Side chains at the interface of a minibinder and a Knr4/Smi1-like protein

A site made mostly of loops poses a mixed chemical problem. Exposed backbone groups need hydrogen-bond partners to replace the water a binder pushes away, while the greasy and charged side chains between them each need suitable company. The target here, a bacterial Knr4/Smi1-like domain-containing protein, presented such a site to a 92-residue minibinder. Every structure and binding effect described below was computed, not measured.

Target sequence: MDIDIRDVVAELKSVRMSLPNAQRLPDDALIIAYERELGISFLDEYKFFAKEASDSIFNGKDALRLTVDRNSPRELLNVVAEAREQGVPKSWLPICEDNGNYYCLLEDGSVIYWVHDGRSNETWPSLASWIKHAWIDGE

Starting binder: SRRIPQAGDFERDKREAARLLTLILERGSDDPEDQERLQQIIDDYGLGLSVSDLRFAYRRLDEEERREFVEGLKGFIEEAVRRAEEEERRRQ

Modelled complex:
Amino acid sequence: MDIDIRDVVAELKSVRMSLPNAQRLPDDALIIAYERELGISFLDEYKFFAKEASDSIFNGKDALRLTVDRNSPRELLNVVAEAREQGVPKSWLPICEDNGNYYCLLEDGSVIYWVHDGRSNETWPSLASWIKHAWIDGE
Amino acid sequence: SRRIPQAGDFERDKREAARLLTLILERGSDDPEDQERLQQIIDDYGLGLSVSDLRFAYRRLDEEERREFVEGLKGFIEEAVRRAEEEERRRQ
Repeated sequence: MDIDIRDVVAELKSVRMSLPNAQRLPDDALIIAYERELGISFLDEYKFFAKEASDSIFNGKDALRLTVDRNSPRELLNVVAEAREQGVPKSWLPICEDNGNYYCLLEDGSVIYWVHDGRSNETWPSLASWIKHAWIDGE
Repeated sequence: SRRIPQAGDFERDKREAARLLTLILERGSDDPEDQERLQQIIDDYGLGLSVSDLRFAYRRLDEEERREFVEGLKGFIEEAVRRAEEEERRRQ
């Protein structure tokens, strides 16, 4: 079943915690800067999510931050550096941190749960599928 | 389901929410009664917040962000209480 990123982002916005102050979401210029520094071209689904809903907090999850303040906790470049030190492949993009493990977006559009202690087998066929099933539905 | 706050509730709920935010977030209270009481106030005012997600968010912030987060929440709740009081007056 094809899951549309636009639909799941709208659903996430409808269920997520309503924060009183809007956090600043990245614009295209910041996204381009991150792509250059990481050496990774971000998928269109991830760019859409980043610009629309990467400030979401729901169900015990949040996304890694794209911010101009590189000292912020869970800032994407710092977490990627840490993840790569732990053995996460360089072509995998961590998108959510979970107690020293990472949900990672792959070049083919799939998401995999990387586990620091061993083998991870859990995957989702797309970012939209991960947002719907792992985040919103809590599977 | 949420109950509708009435005259006499507004100042108490505002004060109690501020106290519980400090206790749960800044002082780290694990008391389930405190958490349930704060959640009830949040629900009564239709705020769309979850105490468990507030605790999650707070723990993942740095010191400056934590200060801003708590102050923003207190202001958000005060505004919600003000709106509810205004609506109750219109029903009178």

Each trial edited the incumbent, meaning the best binder so far. Edited residues always belong to the binder.

Trial 1 changed Gly72 to Ser and Leu73 to Tyr in helix 4. The glycine had grazed target Pro20 and Asn21, and the leucine had rested on Pro20. After these edits, the binder was predicted to bind tighter, and it became the incumbent. Ser72 stayed peripheral, while Tyr73 lay against target Met17 and Pro20 and hydrogen-bonded to the Ser18 backbone. A ring tipped with a hydroxyl plausibly suited this partly greasy loop, though the edits were not separated.

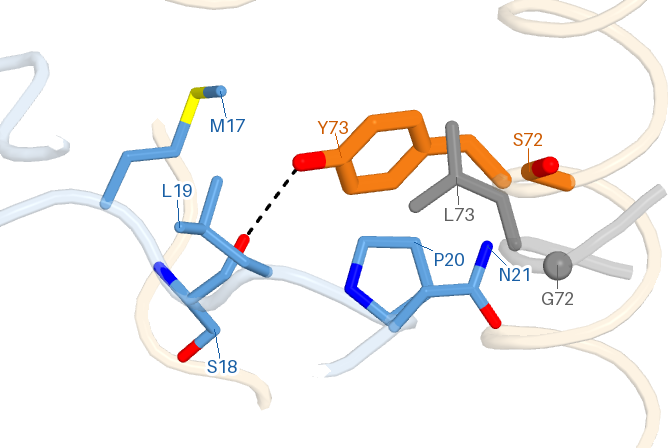
Leu73 to Tyr and Gly72 to Ser, with old side chains in gray, new ones in orange and target Met17 through Asn21 in blue. Only one of the repeated predictions is pictured each time, with dashes for its possible hydrogen bonds; some don't hold up in repeat predictions, and the text doesn't count them.

Trial 2 changed Leu61 to Gln and Tyr73 to Asn. Leu61, in a loop, had brushed target Arg74, and Tyr73 had held Met17, Ser18 and Pro20. With these edits made, binding was expected to be poorer. Neither new residue kept a steady contact, and asparagine was probably too short to stand in for the ring.

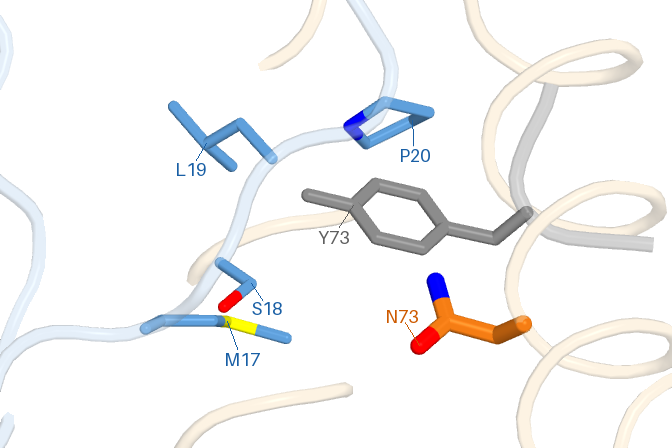
Tyr73 to Asn beside target Met17 through Pro20.

Trial 3 changed Phe56 to Asn in helix 3, where the ring had covered target Ile57, Gly60, Lys61 and Asp62. As far as predicted binding went, the edit was severely detrimental. No reliable bound arrangement emerged. A small polar amide presumably could not replace that broad nonpolar face.

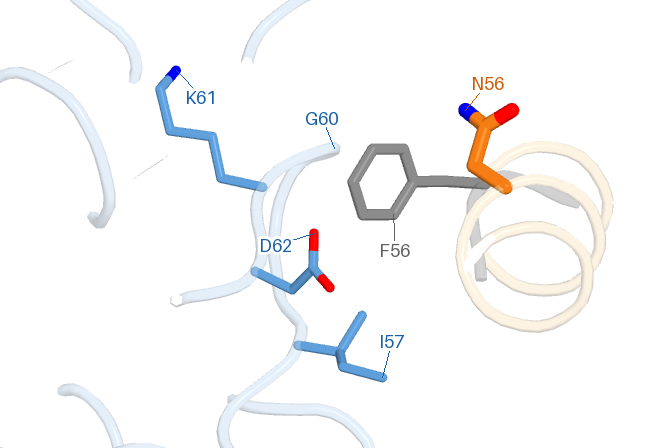
Phe56 to Asn beside target Ile57, Gly60, Lys61 and Asp62.

Trial 4 changed Asp53 to Lys and Glu65 to Lys. Asp53, in helix 3, had touched target Phe58 and hydrogen-bonded to the backbone of Asn59 and Gly60. Glu65, in helix 4, had skimmed target Pro73. The prediction flagged this pair as probably far looser than the incumbent, and the binder could not be placed with confidence. Lysine's side chain cannot accept backbone hydrogen bonds as aspartate's can, but either charge reversal may have contributed.

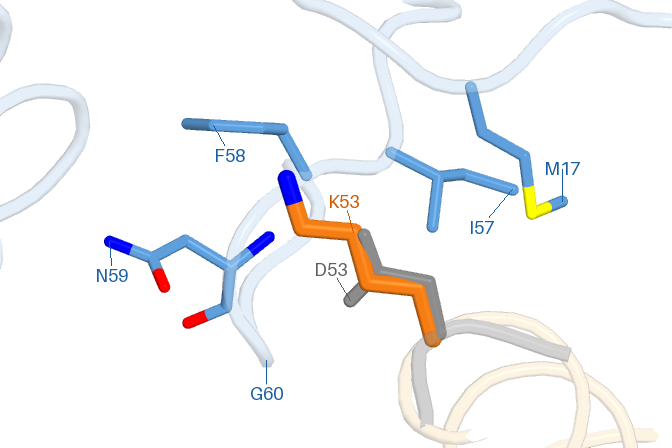
Asp53 to Lys, overlaid on the incumbent's pose, near target Phe58, Asn59 and Gly60.

Trial 5 changed Tyr73 to Trp, replacing the ring that met target Met17, Pro20 and the Ser18 backbone. After this edit, the binder was predicted to bind more loosely. Tryptophan leaned on Ser18 and Pro20 but lost the hydrogen bond and the Met17 contact, suggesting that tyrosine's shape and hydroxyl mattered more than aromatic bulk.

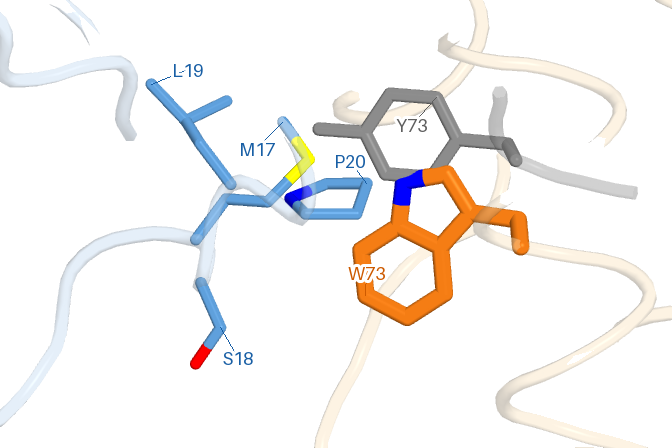
Tyr73 to Trp beside target Met17 through Pro20.

Trial 6 changed Leu47 to Ser, Ala57 to Met and Phe76 to Ile. The Leu47 backbone had bonded to target Ser18, Ala57 had sat against target Ile57, and Phe76, in helix 4, had covered Ser18 and Pro20. With these edits made, binding was expected to be much poorer. No trustworthy complex was obtained, so crowding at 57 and lost ring packing at 76 remained only possibilities.

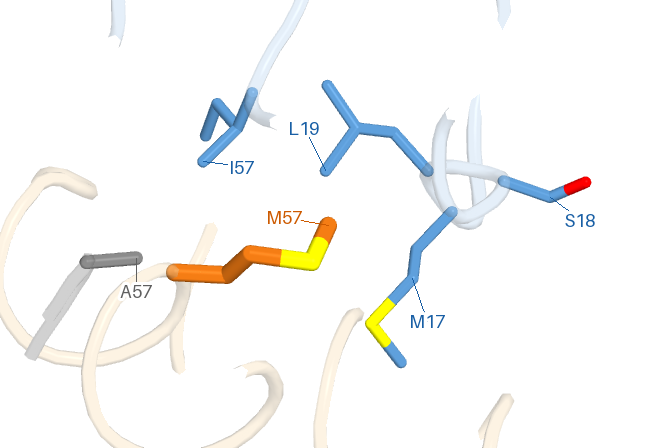
Ala57 to Met near target Met17, Ser18, Leu19 and Ile57.

Trial 7 changed Leu49 to Pro and Phe76 to Ile. Leu49, in the loop before helix 3, had touched target Met17 and Ser18, and Phe76 had touched Ser18 and Pro20. For modelled binding, the pair was detrimental. Pro49 still met Met17, but Ile76 only grazed Ser18. Binder Asp53 lost its hydrogen bond to target Gly60, as did Tyr73 to Ser18. A stiffer loop or the missing ring may have shifted the fit.

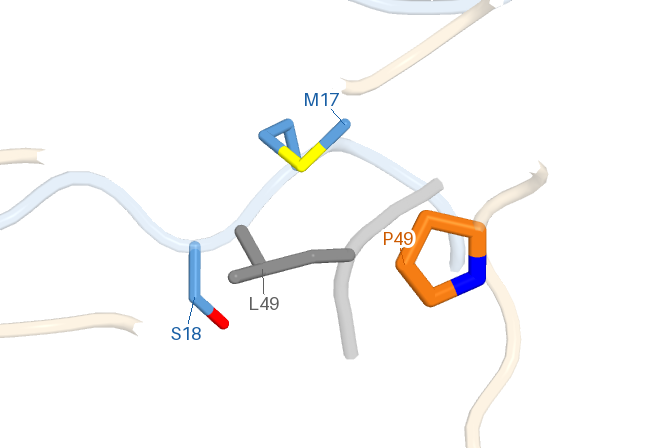
Leu49 to Pro beside target Met17 and Ser18.

Trial 8 changed Leu49 to Ala, shortening the side chain that lay on target Met17 and Ser18. The prediction flagged it as probably tighter than the incumbent, and it was carried forward. Ala49 hardly reached Met17, while binder Phe76 gained target Leu19 and binder Arg60 stopped packing against target Asp62. The loop may have settled differently, but the contacts did not clearly explain the gain.

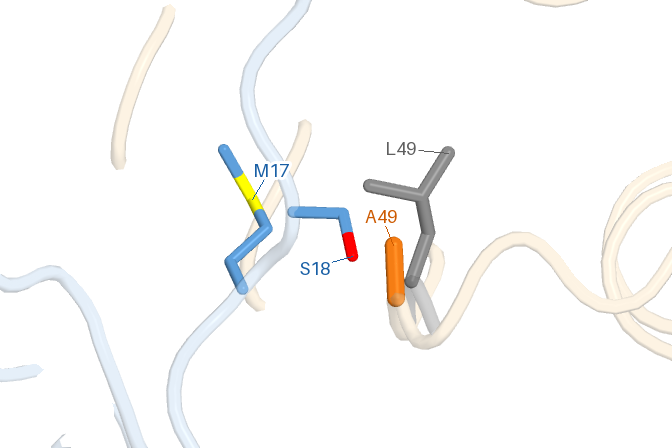
Leu49 to Ala beside target Met17 and Ser18.

Trial 9 changed Gly48 to His, Glu63 to Pro and Tyr73 to Leu. Gly48 had paired backbone to backbone with target Ser18, Glu63 had no lasting partner, and Tyr73 had engaged Ser18 and Pro20. After these edits, the binder was predicted to bind more loosely. His48 kept the backbone bond, but Leu73 merely brushed target Leu19. Losing tyrosine was a likely cause, although proline could also have disturbed helix 4.

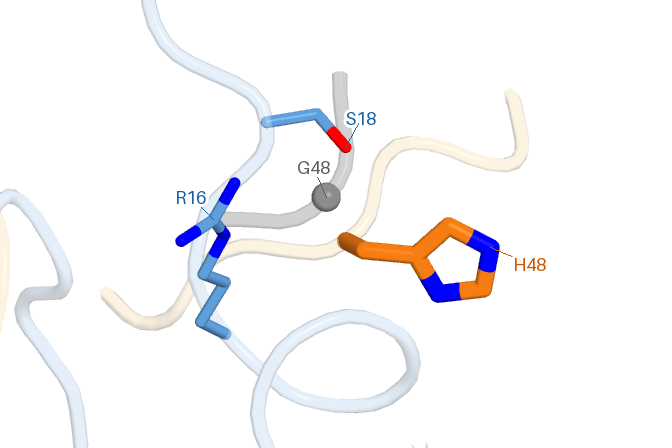
Gly48 to His beside target Arg16 and Ser18.

Trial 10 changed Phe76 to Trp, where the ring had spanned target Ser18, Leu19 and Pro20. With this edit made, binding was expected to be much poorer. Tryptophan touched the same residues, so the contacts left the drop unexplained. The larger ring may simply have fitted less comfortably.

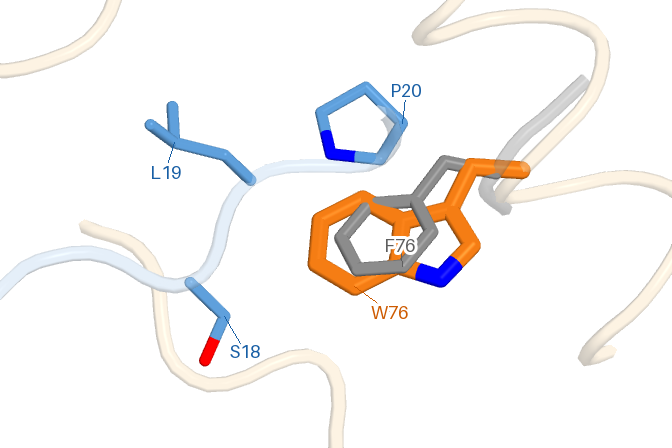
Phe76 to Trp beside target Ser18, Leu19 and Pro20.

Trial 11 changed Gly48 to Ala, Phe69 to Tyr and Phe76 to Val. On the target, Gly48 had bonded to Ser18, Phe69 had touched Met17, and Phe76 had covered Ser18 through Pro20. As far as computed binding went, the set was strongly detrimental. Ala48 lost the backbone bond, Tyr69 touched Met17 and Pro20, and Val76 kept only Pro20. Binder Tyr73 also let go of Ser18 and Pro20, suggesting that the edits had unsettled the whole patch.

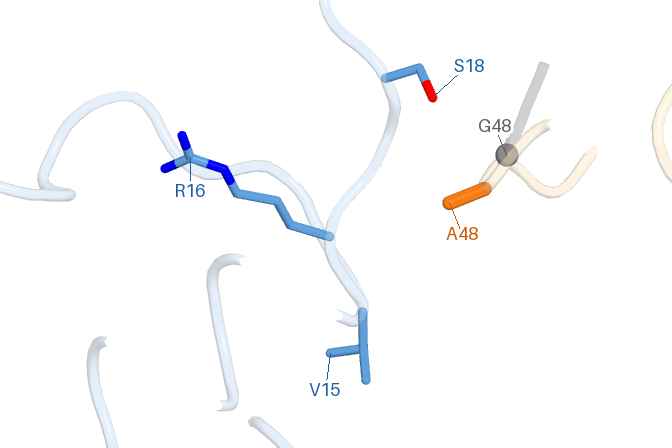
Gly48 to Ala beside target Val15, Arg16 and Ser18.

Trial 12 changed Gly48 to Lys, at a position that had offered only its backbone bond to target Ser18. The prediction flagged it as probably tighter, and it became the incumbent. Lys48 kept that bond, rested on target Ser14 and hydrogen-bonded to the backbone of Lys13 and Ser14. Those residues lie near the end of a target helix, where free carbonyl oxygens plausibly welcomed a long, positively charged donor.

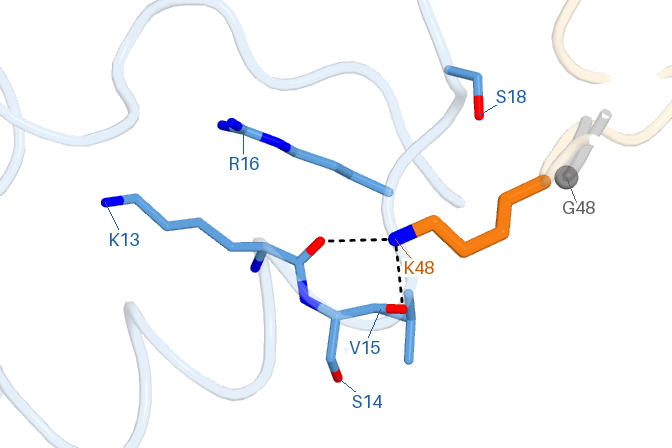
Gly48 to Lys beside target Lys13 through Arg16 and Ser18.

Trial 13 changed Ala57 to Ile, Arg60 to Asp and Tyr73 to Trp. Ala57 had touched target Ile57, and Tyr73 had held Ser18 and Pro20. Arg60, in helix 3, had formed salt bridges with target Asp62 and Glu97 while lying against the like-charged Arg74. After these edits, the binder was predicted to bind more loosely. Asp60 paired with Arg74 in place of the acids, the new isoleucine kept alanine's partner, and Trp73 again lacked the Ser18 bond. Since that tryptophan had already hurt alone, the cost of the charge swap was uncertain.

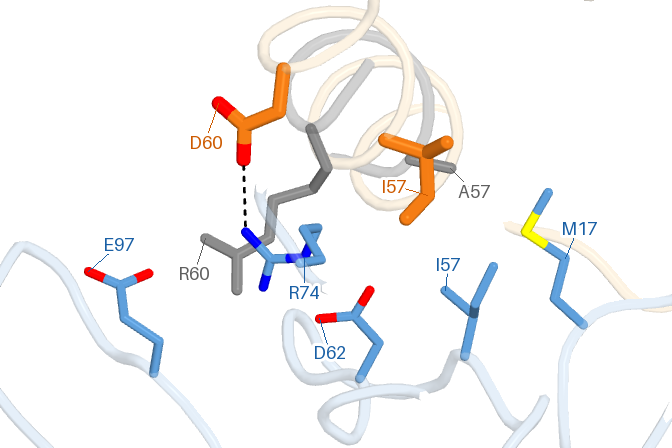
Arg60 to Asp and Ala57 to Ile near target Ile57, Asp62, Arg74 and Glu97.

Trial 14 changed Ala49 to Leu, Leu61 to Met and Asp62 to Asn. Ala49 had touched target Met17, while the other two, in the loop before helix 4, had no steady partners. With these edits made, binding was expected to be better, and all three were kept. Leu49 lay on target Met17 and Ser18, Met61 grazed Pro73 and Arg74, and Asn62 rested on Pro73 and hydrogen-bonded to the Asn71 backbone. Binder Lys48 also gained target Val15 and the Arg16 backbone. The new foothold at 62 was a plausible reason, given that alanine had earlier beaten leucine at 49, but no variant isolated it.

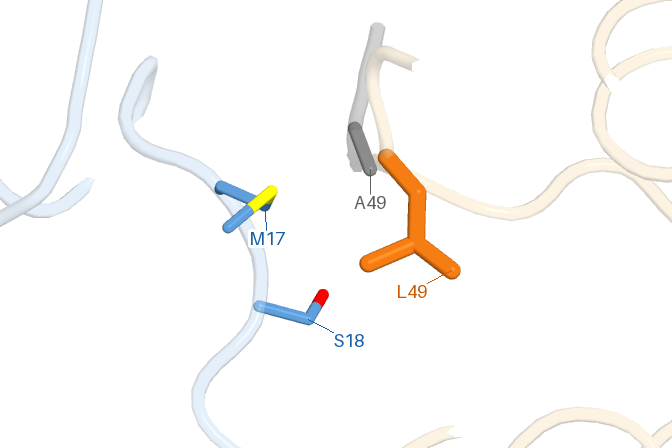
Ala49 to Leu beside target Met17 and Ser18.

Trial 15 changed Leu54 to Phe, Phe56 to Asn and Glu65 to Arg. On the target, Leu54 had touched Met17, Phe56 had covered Gly60 through Asp62, and Glu65 had hydrogen-bonded to Ser72 near the like-charged Asp69. For predicted binding, the set was severely detrimental. No dependable placement was found. The asparagine had been very costly alone, so little could be inferred about its companions.

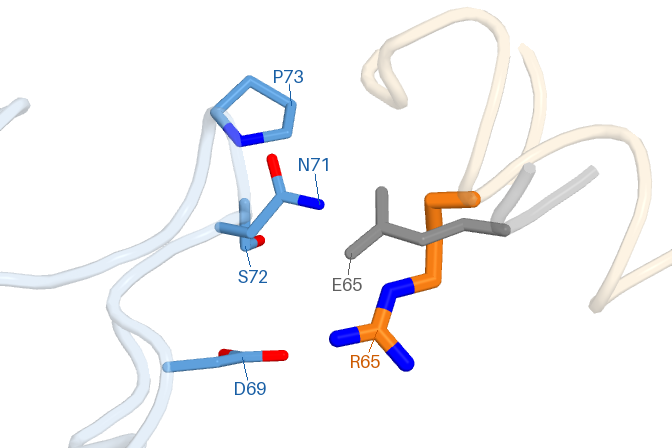
Glu65 to Arg near target Asp69, Asn71, Ser72 and Pro73.

Trial 16 changed Leu49 to Lys and Glu65 to Ile. The leucine had rested on target Met17 and Ser18, and the glutamate had bonded to target Ser72. The prediction flagged the pair as probably far looser than the incumbent, with no convincing bound structure. A charge beside greasy Met17, the loss of a hydrogen-bonding group at 65, or both could have been responsible.

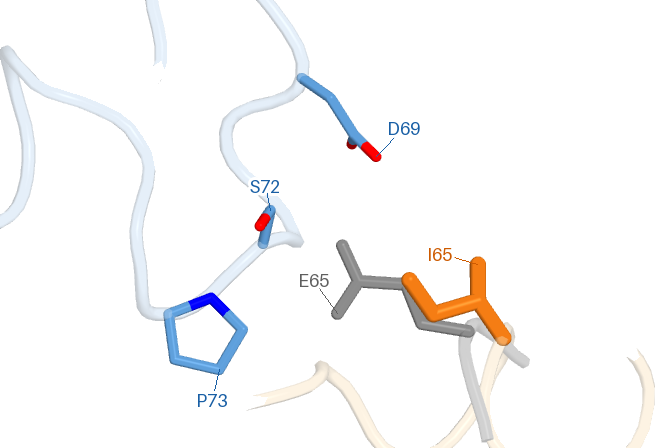
Glu65 to Ile, overlaid on the incumbent's pose, near target Asp69, Ser72 and Pro73.

The best design overall came from trial 14. It differed from the start by Gly48 to Lys, Leu61 to Met, Asp62 to Asn, Gly72 to Ser and Leu73 to Tyr. Its predicted binding ranked far above the start's, and its interface was modelled with confidence.

Final binder: SRRIPQAGDFERDKREAARLLTLILERGSDDPEDQERLQQIIDDYGLKLSVSDLRFAYRRMNEEERREFVESYKGFIEEAVRRAEEEERRRQ

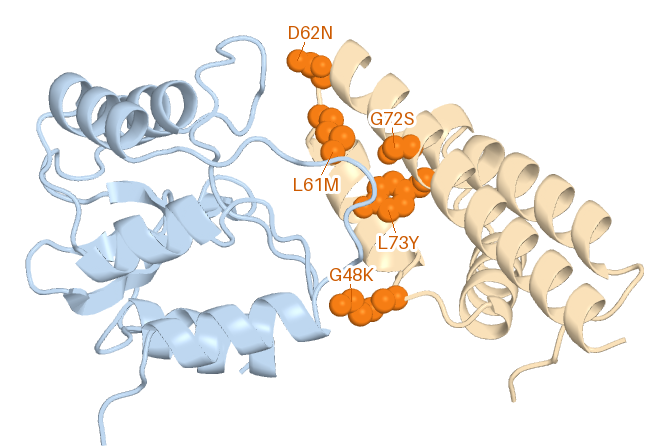
The whole final complex, with the target in pale blue, the binder in pale orange and side chains that differ from the start as orange spheres.

Along the target stretch from Lys13 to Pro20, the predictions favored backbone hydrogen bonds combined with closely sized rings: lysine at binder position 48, tyrosine at 73 and phenylalanine at 76. Position 49 accommodated nonpolar alanine or leucine beside target Met17. Against target Ile57 through Asp62, they favored phenylalanine at 56. On weaker evidence from combined edits, they also favored aspartate at 53, a small residue at 57, arginine at 60 facing the target's acids, and asparagine at 62 and glutamate at 65 beside target Asn71 through Pro73. They argued against tryptophan at 73 or 76 and a small polar residue at 56 and, less certainly, against removing the ring at 73 or 76, placing proline or lysine at 49, or reversing the charge at 53.